# An antibody against TusB, side chain by side chain

Start with an arginine. It sits on a strand of the bacterial sulfurtransferase complex subunit TusB, our target, and offers a binder both a positive charge to pair with and a long stem to lean on. Our binder is an antibody Fv. Every structure and binding effect here is predicted rather than measured.

The target: MTMANLYLIDRPFADSALGLLKQDGDAEVVLIQDGVYLGNGASLGKAKRVYAVKRDVERRGLGGFVGKSVQLIDYPELVDILFANKVLNFA

The starting design: VH: QVHLEESGGGLVKPGGSLRLSCVASGFTFSDYDMSWIRQAPGKGLEWLSYINKIGAIKSNADSMKGRFTISRDNARSSLYLQVHSLRVEDTAVYYCARVRFIYNPEYLEDTHWGQGTLVTVSS VL: QSALTQPPSASGTPGQRVTISCSGSSSKLEDYYMHWYQQLPGTAPKLLIYSDNKRPSGVPDRFSGSRSGTSASLAISGLRSEDEADYYCAAQDNPHARTVFGTGTKVTVL

H: and L: mark heavy- and light-chain residues, target residues have no prefix, and numbering runs sequentially along each chain.

That arginine is Arg49, and it forms a salt bridge with H:Asp33. CDR-H3 lies along the loop just before it, CDR-H2 reaches the helical residues Glu77, Ile81 and Ala84, and the light chain meets the stretch from Lys68 to Leu72. We compare each variant with the reference, the best design so far, beginning with the starting design.

## H:Tyr103Phe

The predicted affinity conferred by H:Tyr103Phe about equals that of the reference. This CDR-H3 ring nestles among Leu44, Ala47, Arg49 and Val50. Phenylalanine gives up the hydrogen bond to the Gly41 backbone but keeps most of the packing and the main-chain bonds to Lys48 and Ser69, so the hydroxyl looks dispensable.

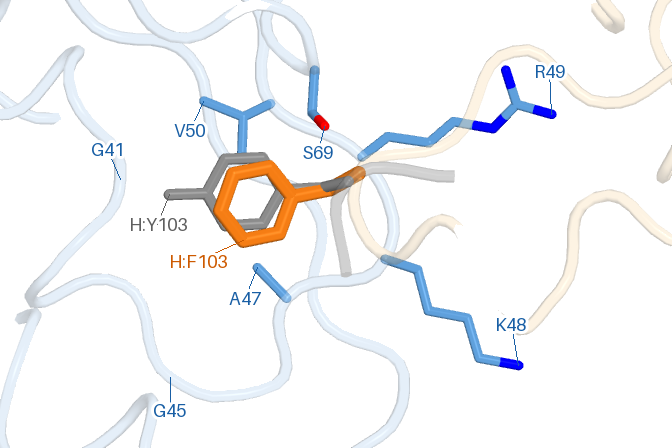
H:Tyr103Phe near Gly41, Lys48, Arg49 and Ser69, with the old side chain gray, the new one orange and target residues blue. These views use one predicted model apiece and draw its polar contacts as dashes; a bond that most other predictions lack is treated as absent in the text.

## H:Tyr107Phe + L:Tyr32His

H:Tyr107Phe + L:Tyr32His leaves the modelled hold on the target about as it was. Either ring at H:107 rests on Lys48, and either ring at L:32, in CDR-L1, only grazes Lys68.

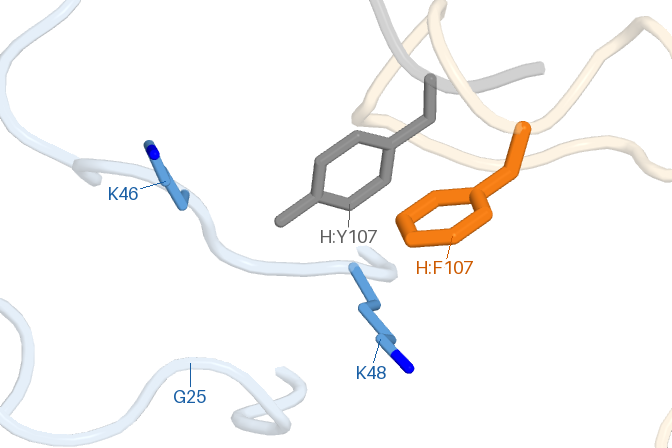
H:Tyr107Phe beside Gly25, Lys46 and Lys48.

## H:Ile57Tyr + L:Tyr33Phe

Now H:Ile57Tyr + L:Tyr33Phe, predicted to bind more loosely than the reference. H:Ile57, in CDR-H2, sits against Tyr51, Gln71, Ile73 and Glu77, while L:Tyr33 leans on Lys68 and hydrogen-bonds to Ser69. The variant cannot be placed reliably on the target, so we cannot read its contacts or blame either edit.

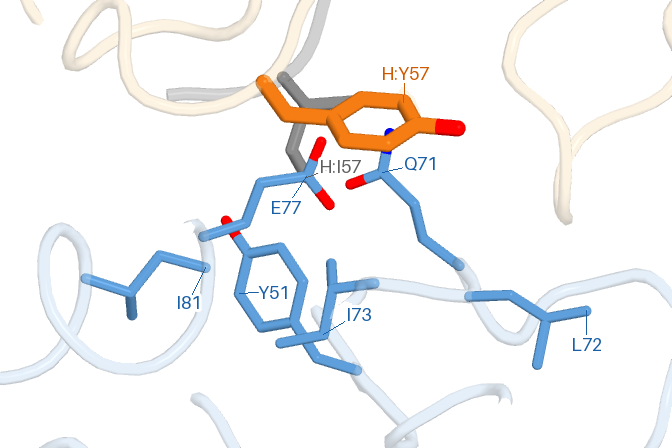
H:Ile57Tyr among Tyr51, Gln71, Ile73 and Glu77.

## L:Tyr33Leu

Carrying L:Tyr33Leu, the binder is essentially unchanged in predicted binding. Leucine still lies against Lys68 but cannot hydrogen-bond to Ser69. That bond seems expendable, which turns suspicion in the previous pair toward H:Ile57Tyr.

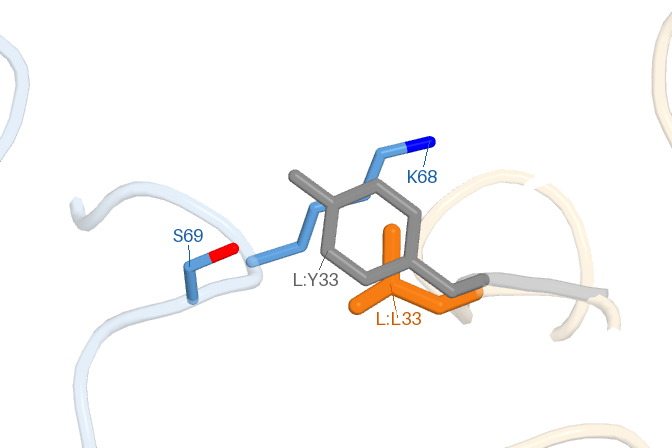
L:Tyr33Leu next to Lys68 and Ser69.

## H:Ile57Tyr + L:Ala97Tyr

The computed affinity with H:Ile57Tyr + L:Ala97Tyr trails far behind that of the reference. L:Ala97, in CDR-L3, only brushes Gln71, which H:Ile57 also touches. Again no dependable pose emerges. Large rings may crowd this patch, though neither edit is tested alone.

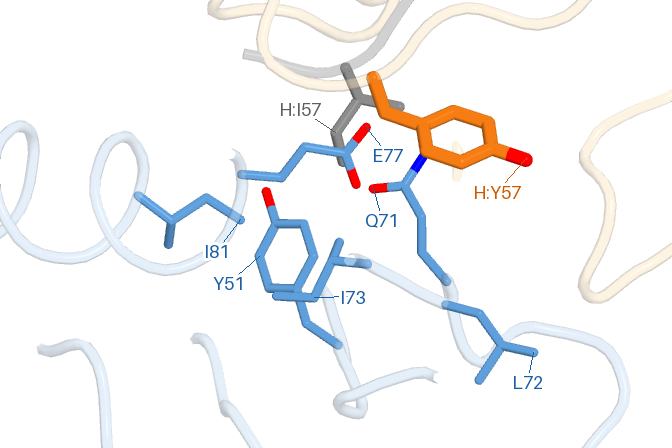
H:Ile57Tyr with Tyr51, Gln71, Leu72 and Ile73.

## H:Asp33Glu + H:Tyr103Leu

H:Asp33Glu + H:Tyr103Leu loosens the predicted hold. In CDR-H1, the longer acid still pairs with Arg49. Leucine at H:103 keeps the main-chain bonds but no longer reaches Gly41, Leu44, Ala47 or Val70. A poorly filled hollow could explain the loss, and so could a less comfortable salt bridge.

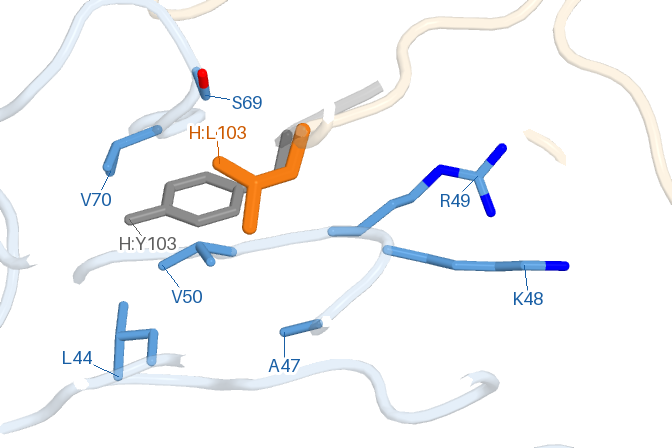
H:Tyr103Leu among Leu44, Ala47, Arg49 and Val50.

## L:Glu30Tyr

Next, L:Glu30Tyr, predicted to be much like the reference. This CDR-L1 glutamate hardly meets Lys68, and tyrosine merely skims Gly63, Val66 and Lys68. At the rim of the interface, neither charge nor ring seems to count for much.

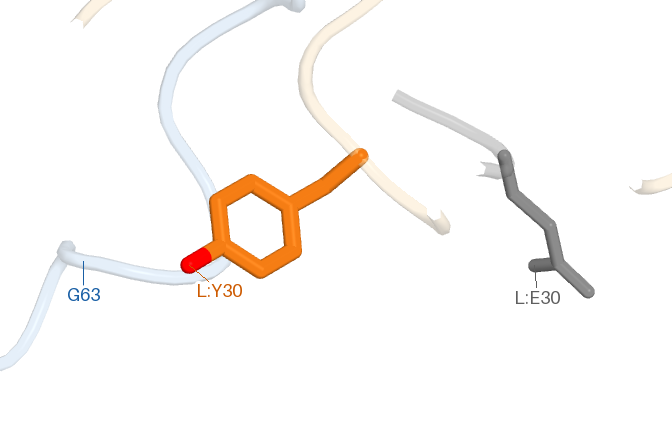
L:Glu30Tyr near Gly63, with the old binder laid onto the new pose.

## H:Phe101Tyr

With H:Phe101Tyr, predicted binding is about unchanged. In CDR-H3, phenylalanine makes only glancing contact, whereas tyrosine settles against Arg49, Ser69 and Gln71 and hydrogen-bonds to the backbone of Val50, Ser69 and Gln71. Why no gain? Perhaps because H:Tyr107 comes off Lys48 while H:Arg100 approaches that like charge.

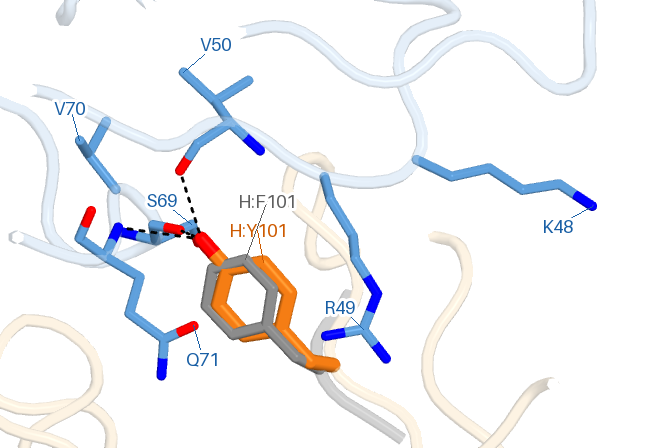
H:Phe101Tyr facing Arg49, Val50, Ser69 and Gln71.

## H:Ile57Phe + H:Tyr103Ile

The affinity expected from H:Ile57Phe + H:Tyr103Ile falls below that of the reference. A ring enters the patch by Tyr51 and another leaves the hollow by Leu44. Both moves echo earlier losses, but without a trustworthy pose or separate tests we cannot divide the cost.

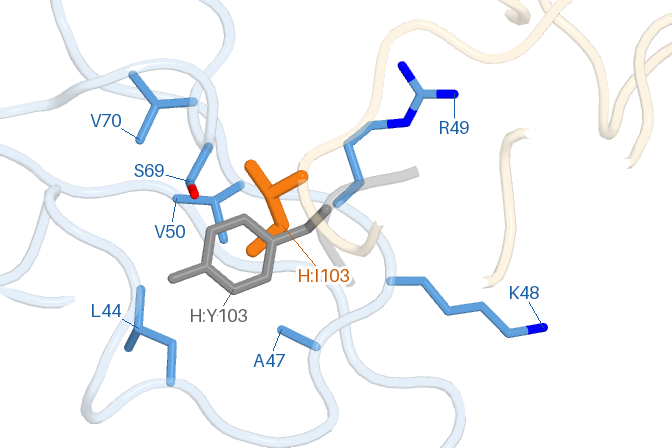
H:Tyr103Ile among Leu44, Ala47, Val50 and Val70.

## H:Ile57Leu

H:Ile57Leu leaves the computed hold roughly where it was. Leucine keeps Gln71 and Glu77 and lets go of Tyr51 and Ile73. An aliphatic side chain of the same size apparently serves, even with different contacts.

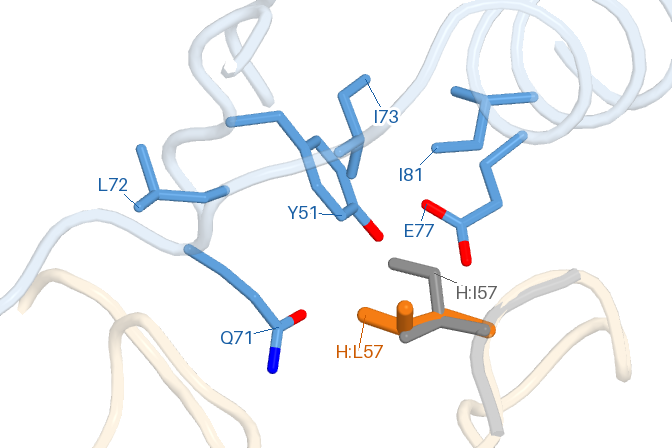
H:Ile57Leu by Tyr51, Gln71, Ile73 and Glu77.

## H:Phe101Pro + L:Pro95Ser

Take H:Phe101Pro + L:Pro95Ser, probably indistinguishable from the reference in predicted binding. Proline at H:101 makes no lasting contact. In CDR-L3, serine loses the proline's packing on Lys68, stays bonded to Leu72 and adds a hydrogen bond to the Val70 backbone. Meanwhile H:Tyr103 shifts from Gly41 and Leu44 toward Gln71, so gains and losses may cancel. Our reference is still the starting design.

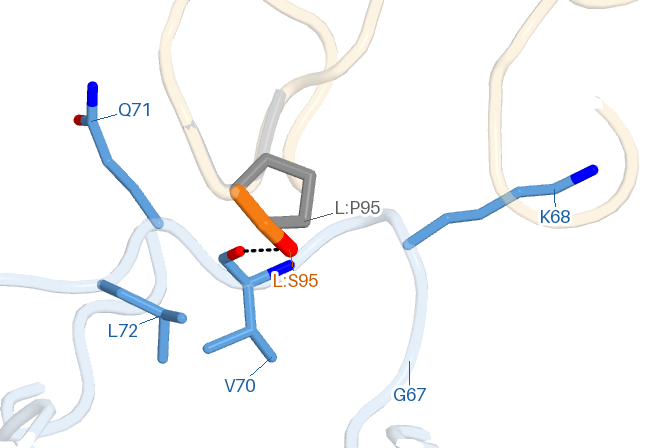
L:Pro95Ser alongside Lys68, Val70 and Leu72.

## H:Leu108Gln + L:Ala97Phe

Carrying H:Leu108Gln + L:Ala97Phe, the binder improves in predicted binding, and this variant becomes the reference. Neither residue at H:108, in CDR-H3, holds steady contact with the target. Phenylalanine at L:97 lies against Gln71, which alanine scarcely reached, while H:Tyr50 loses its hydrogen bond to Gln71 and H:Ile57 withdraws from Gln71 and Tyr51. The new ring is a plausible contributor, but H:Gln108 could act through the loop's shape, so the credit stays with the pair.

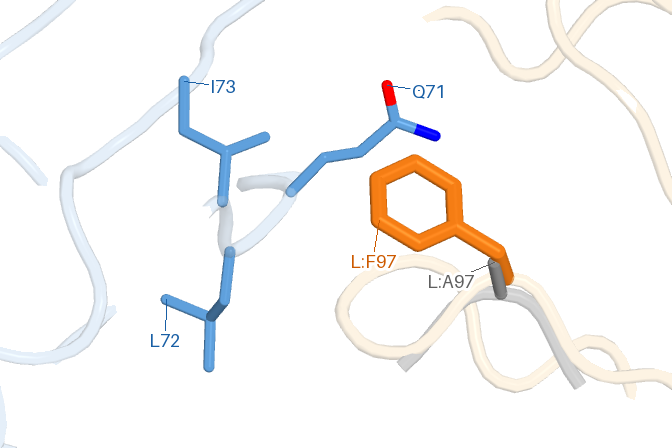
L:Ala97Phe against Gln71, Leu72 and Ile73.

## H:Asp33Tyr

The predicted affinity conferred by H:Asp33Tyr is far below that of the new reference. Tyrosine leans on Arg49 and hydrogen-bonds to Tyr51 and Gln71, but the salt bridge is gone and H:Lys53 no longer rests on the arginine. Neutral contacts seem a poor substitute for an acid here, especially with positive H:Lys53 so close to Arg49.

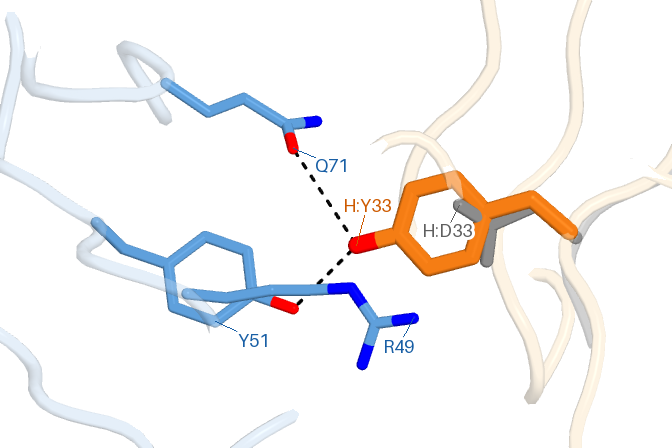
H:Asp33Tyr facing Arg49, Tyr51 and Gln71.

## H:Ile57Asp + H:Tyr107Ser

H:Ile57Asp + H:Tyr107Ser leaves the modelled hold far looser than the reference's. An acid replaces the isoleucine lying against Glu77, and a small serine replaces the ring on Lys48. Charge repulsion and lost packing are both reasonable guesses, but the pose is too uncertain to check either.

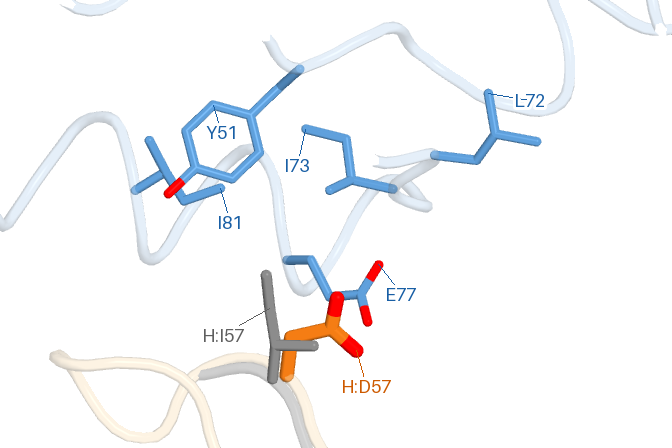
H:Ile57Asp near Tyr51, Ile73, Glu77 and Ile81.

## H:Asp33Glu + H:Ala56Asn

Now H:Asp33Glu + H:Ala56Asn, predicted to be looser than the reference. In CDR-H2, asparagine keeps the alanine's contact with Asp80 and adds a hydrogen bond to the Glu77 backbone. Glutamate keeps the salt bridge, yet H:Lys53 slips off Arg49 and L:Tyr32 loses its backbone bond to Lys68. Both variants with H:Glu33 fare worse, hinting that the acid's length matters, though each carries another edit.

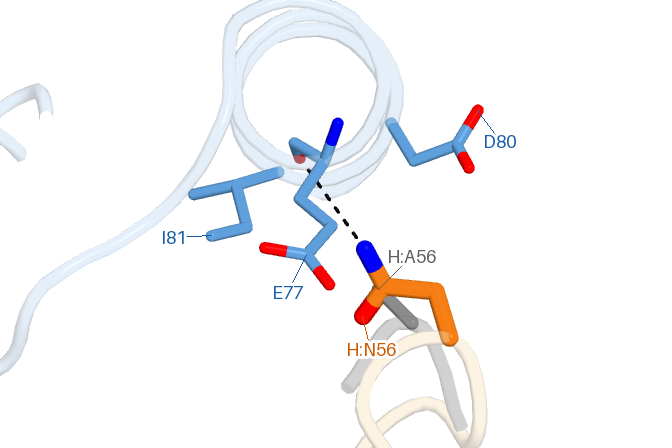
H:Ala56Asn beside Glu77, Asp80 and Ile81.

## L:Pro95Ser

With L:Pro95Ser alone, the binder is impaired in predicted binding. Serine hydrogen-bonds to the backbone of Lys68 and Val70 and keeps the main-chain bond to Leu72. However, the proline's packing on Lys68 and Leu72 disappears, as does the L:Tyr32 bond to Lys68. Earlier, with a partner edit and a different reference, serine kept the Leu72 packing and the variant held level, so that contact may matter.

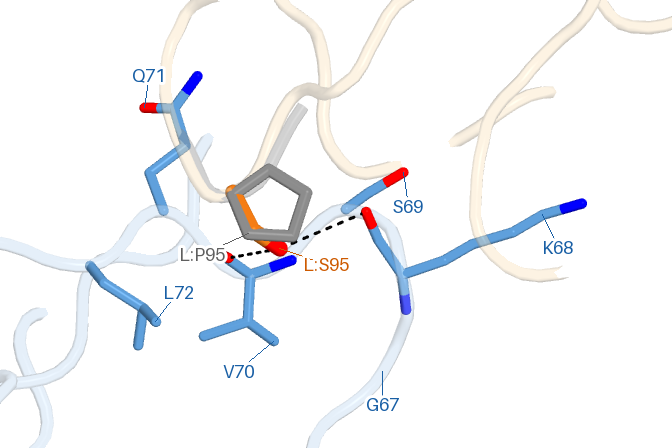
L:Pro95Ser with Lys68, Ser69, Val70 and Leu72.

## L:Pro95Phe

The computed affinity with L:Pro95Phe trails the reference by a wide margin. The ring spreads over Val66, Gly67, Lys68, Val70 and Leu72, the main-chain bond survives, and L:Asp52 gains a salt bridge to Lys68. These contacts do not explain the drop. Possibly proline's compact, rigid ring shapes CDR-L3 in a way that a bulky aromatic cannot.

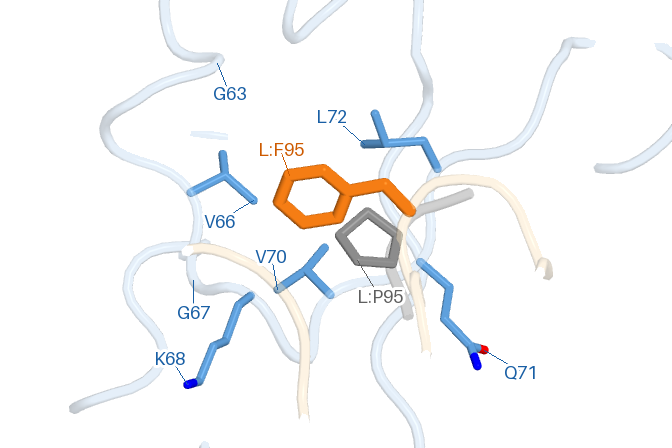
L:Pro95Phe over Val66, Gly67, Lys68, Val70 and Leu72.

## H:Ile102Leu

H:Ile102Leu tightens the predicted hold and is carried forward. In CDR-H3, isoleucine only grazes Lys48, whereas leucine lies against Arg49, although H:Tyr107 leaves Lys48 and L:Asn94 leaves Ser69. Branching one carbon farther out may suit the arginine's stem. The fit probably matters more than the mere contact, since isoleucine also reaches Arg49 in the H:Tyr103Phe variant without a gain.

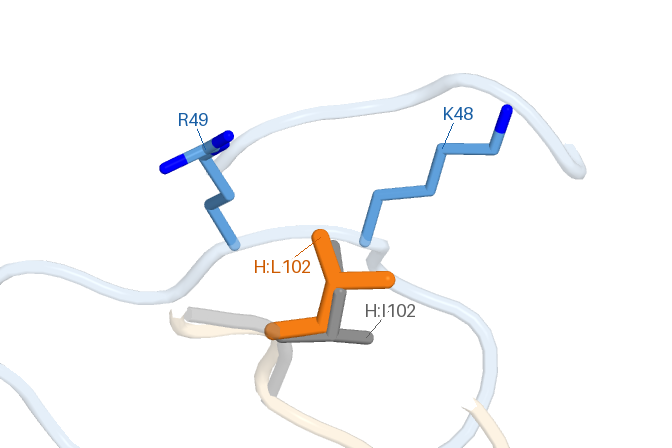
H:Ile102Leu next to Lys48 and Arg49.

## The resulting design

The best design overall combines H:Ile102Leu + H:Leu108Gln + L:Ala97Phe. It is predicted to bind far better than the starting design, and its interface is modelled with confidence.

Its sequence: VH: QVHLEESGGGLVKPGGSLRLSCVASGFTFSDYDMSWIRQAPGKGLEWLSYINKIGAIKSNADSMKGRFTISRDNARSSLYLQVHSLRVEDTAVYYCARVRFLYNPEYQEDTHWGQGTLVTVSS VL: QSALTQPPSASGTPGQRVTISCSGSSSKLEDYYMHWYQQLPGTAPKLLIYSDNKRPSGVPDRFSGSRSGTSASLAISGLRSEDEADYYCAAQDNPHFRTVFGTGTKVTVL

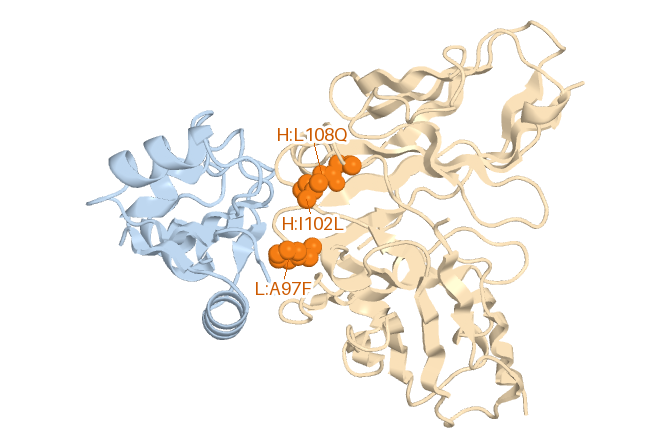
The whole final complex, with the target pale blue, the binder pale orange and side chains that differ from the start as orange spheres.

## What TusB wants from a binder

Come back to Arg49. The predictions favor a short acid, H:Asp33, to meet its charge and H:Leu102 to pack against it. Next door they favor an aromatic ring at H:103, tyrosine or phenylalanine, reaching Leu44 and Val50 while its main chain bonds to Lys48 and Ser69.

Along Lys68 to Leu72, they favor proline at L:95 and phenylalanine at L:97, the latter supported only together with H:Gln108. By Glu77 they favor isoleucine or leucine at H:57. The neighboring H:Lys53 salt bridge to Glu28 and H:Ile54 packing on Ile81 and Ala84 persist, though no variant tests them. L:30, L:33 and H:101 tolerate the single edits tried.

The clearest things to avoid are trading H:Asp33 for a neutral ring and replacing L:Pro95, above all with a bulky residue. On the weaker evidence of paired edits, the predictions also disfavor a ring or an acid at H:57, an aliphatic residue at H:103 and a longer acid at H:33. On this surface, extra contacts alone do not promise better predicted binding.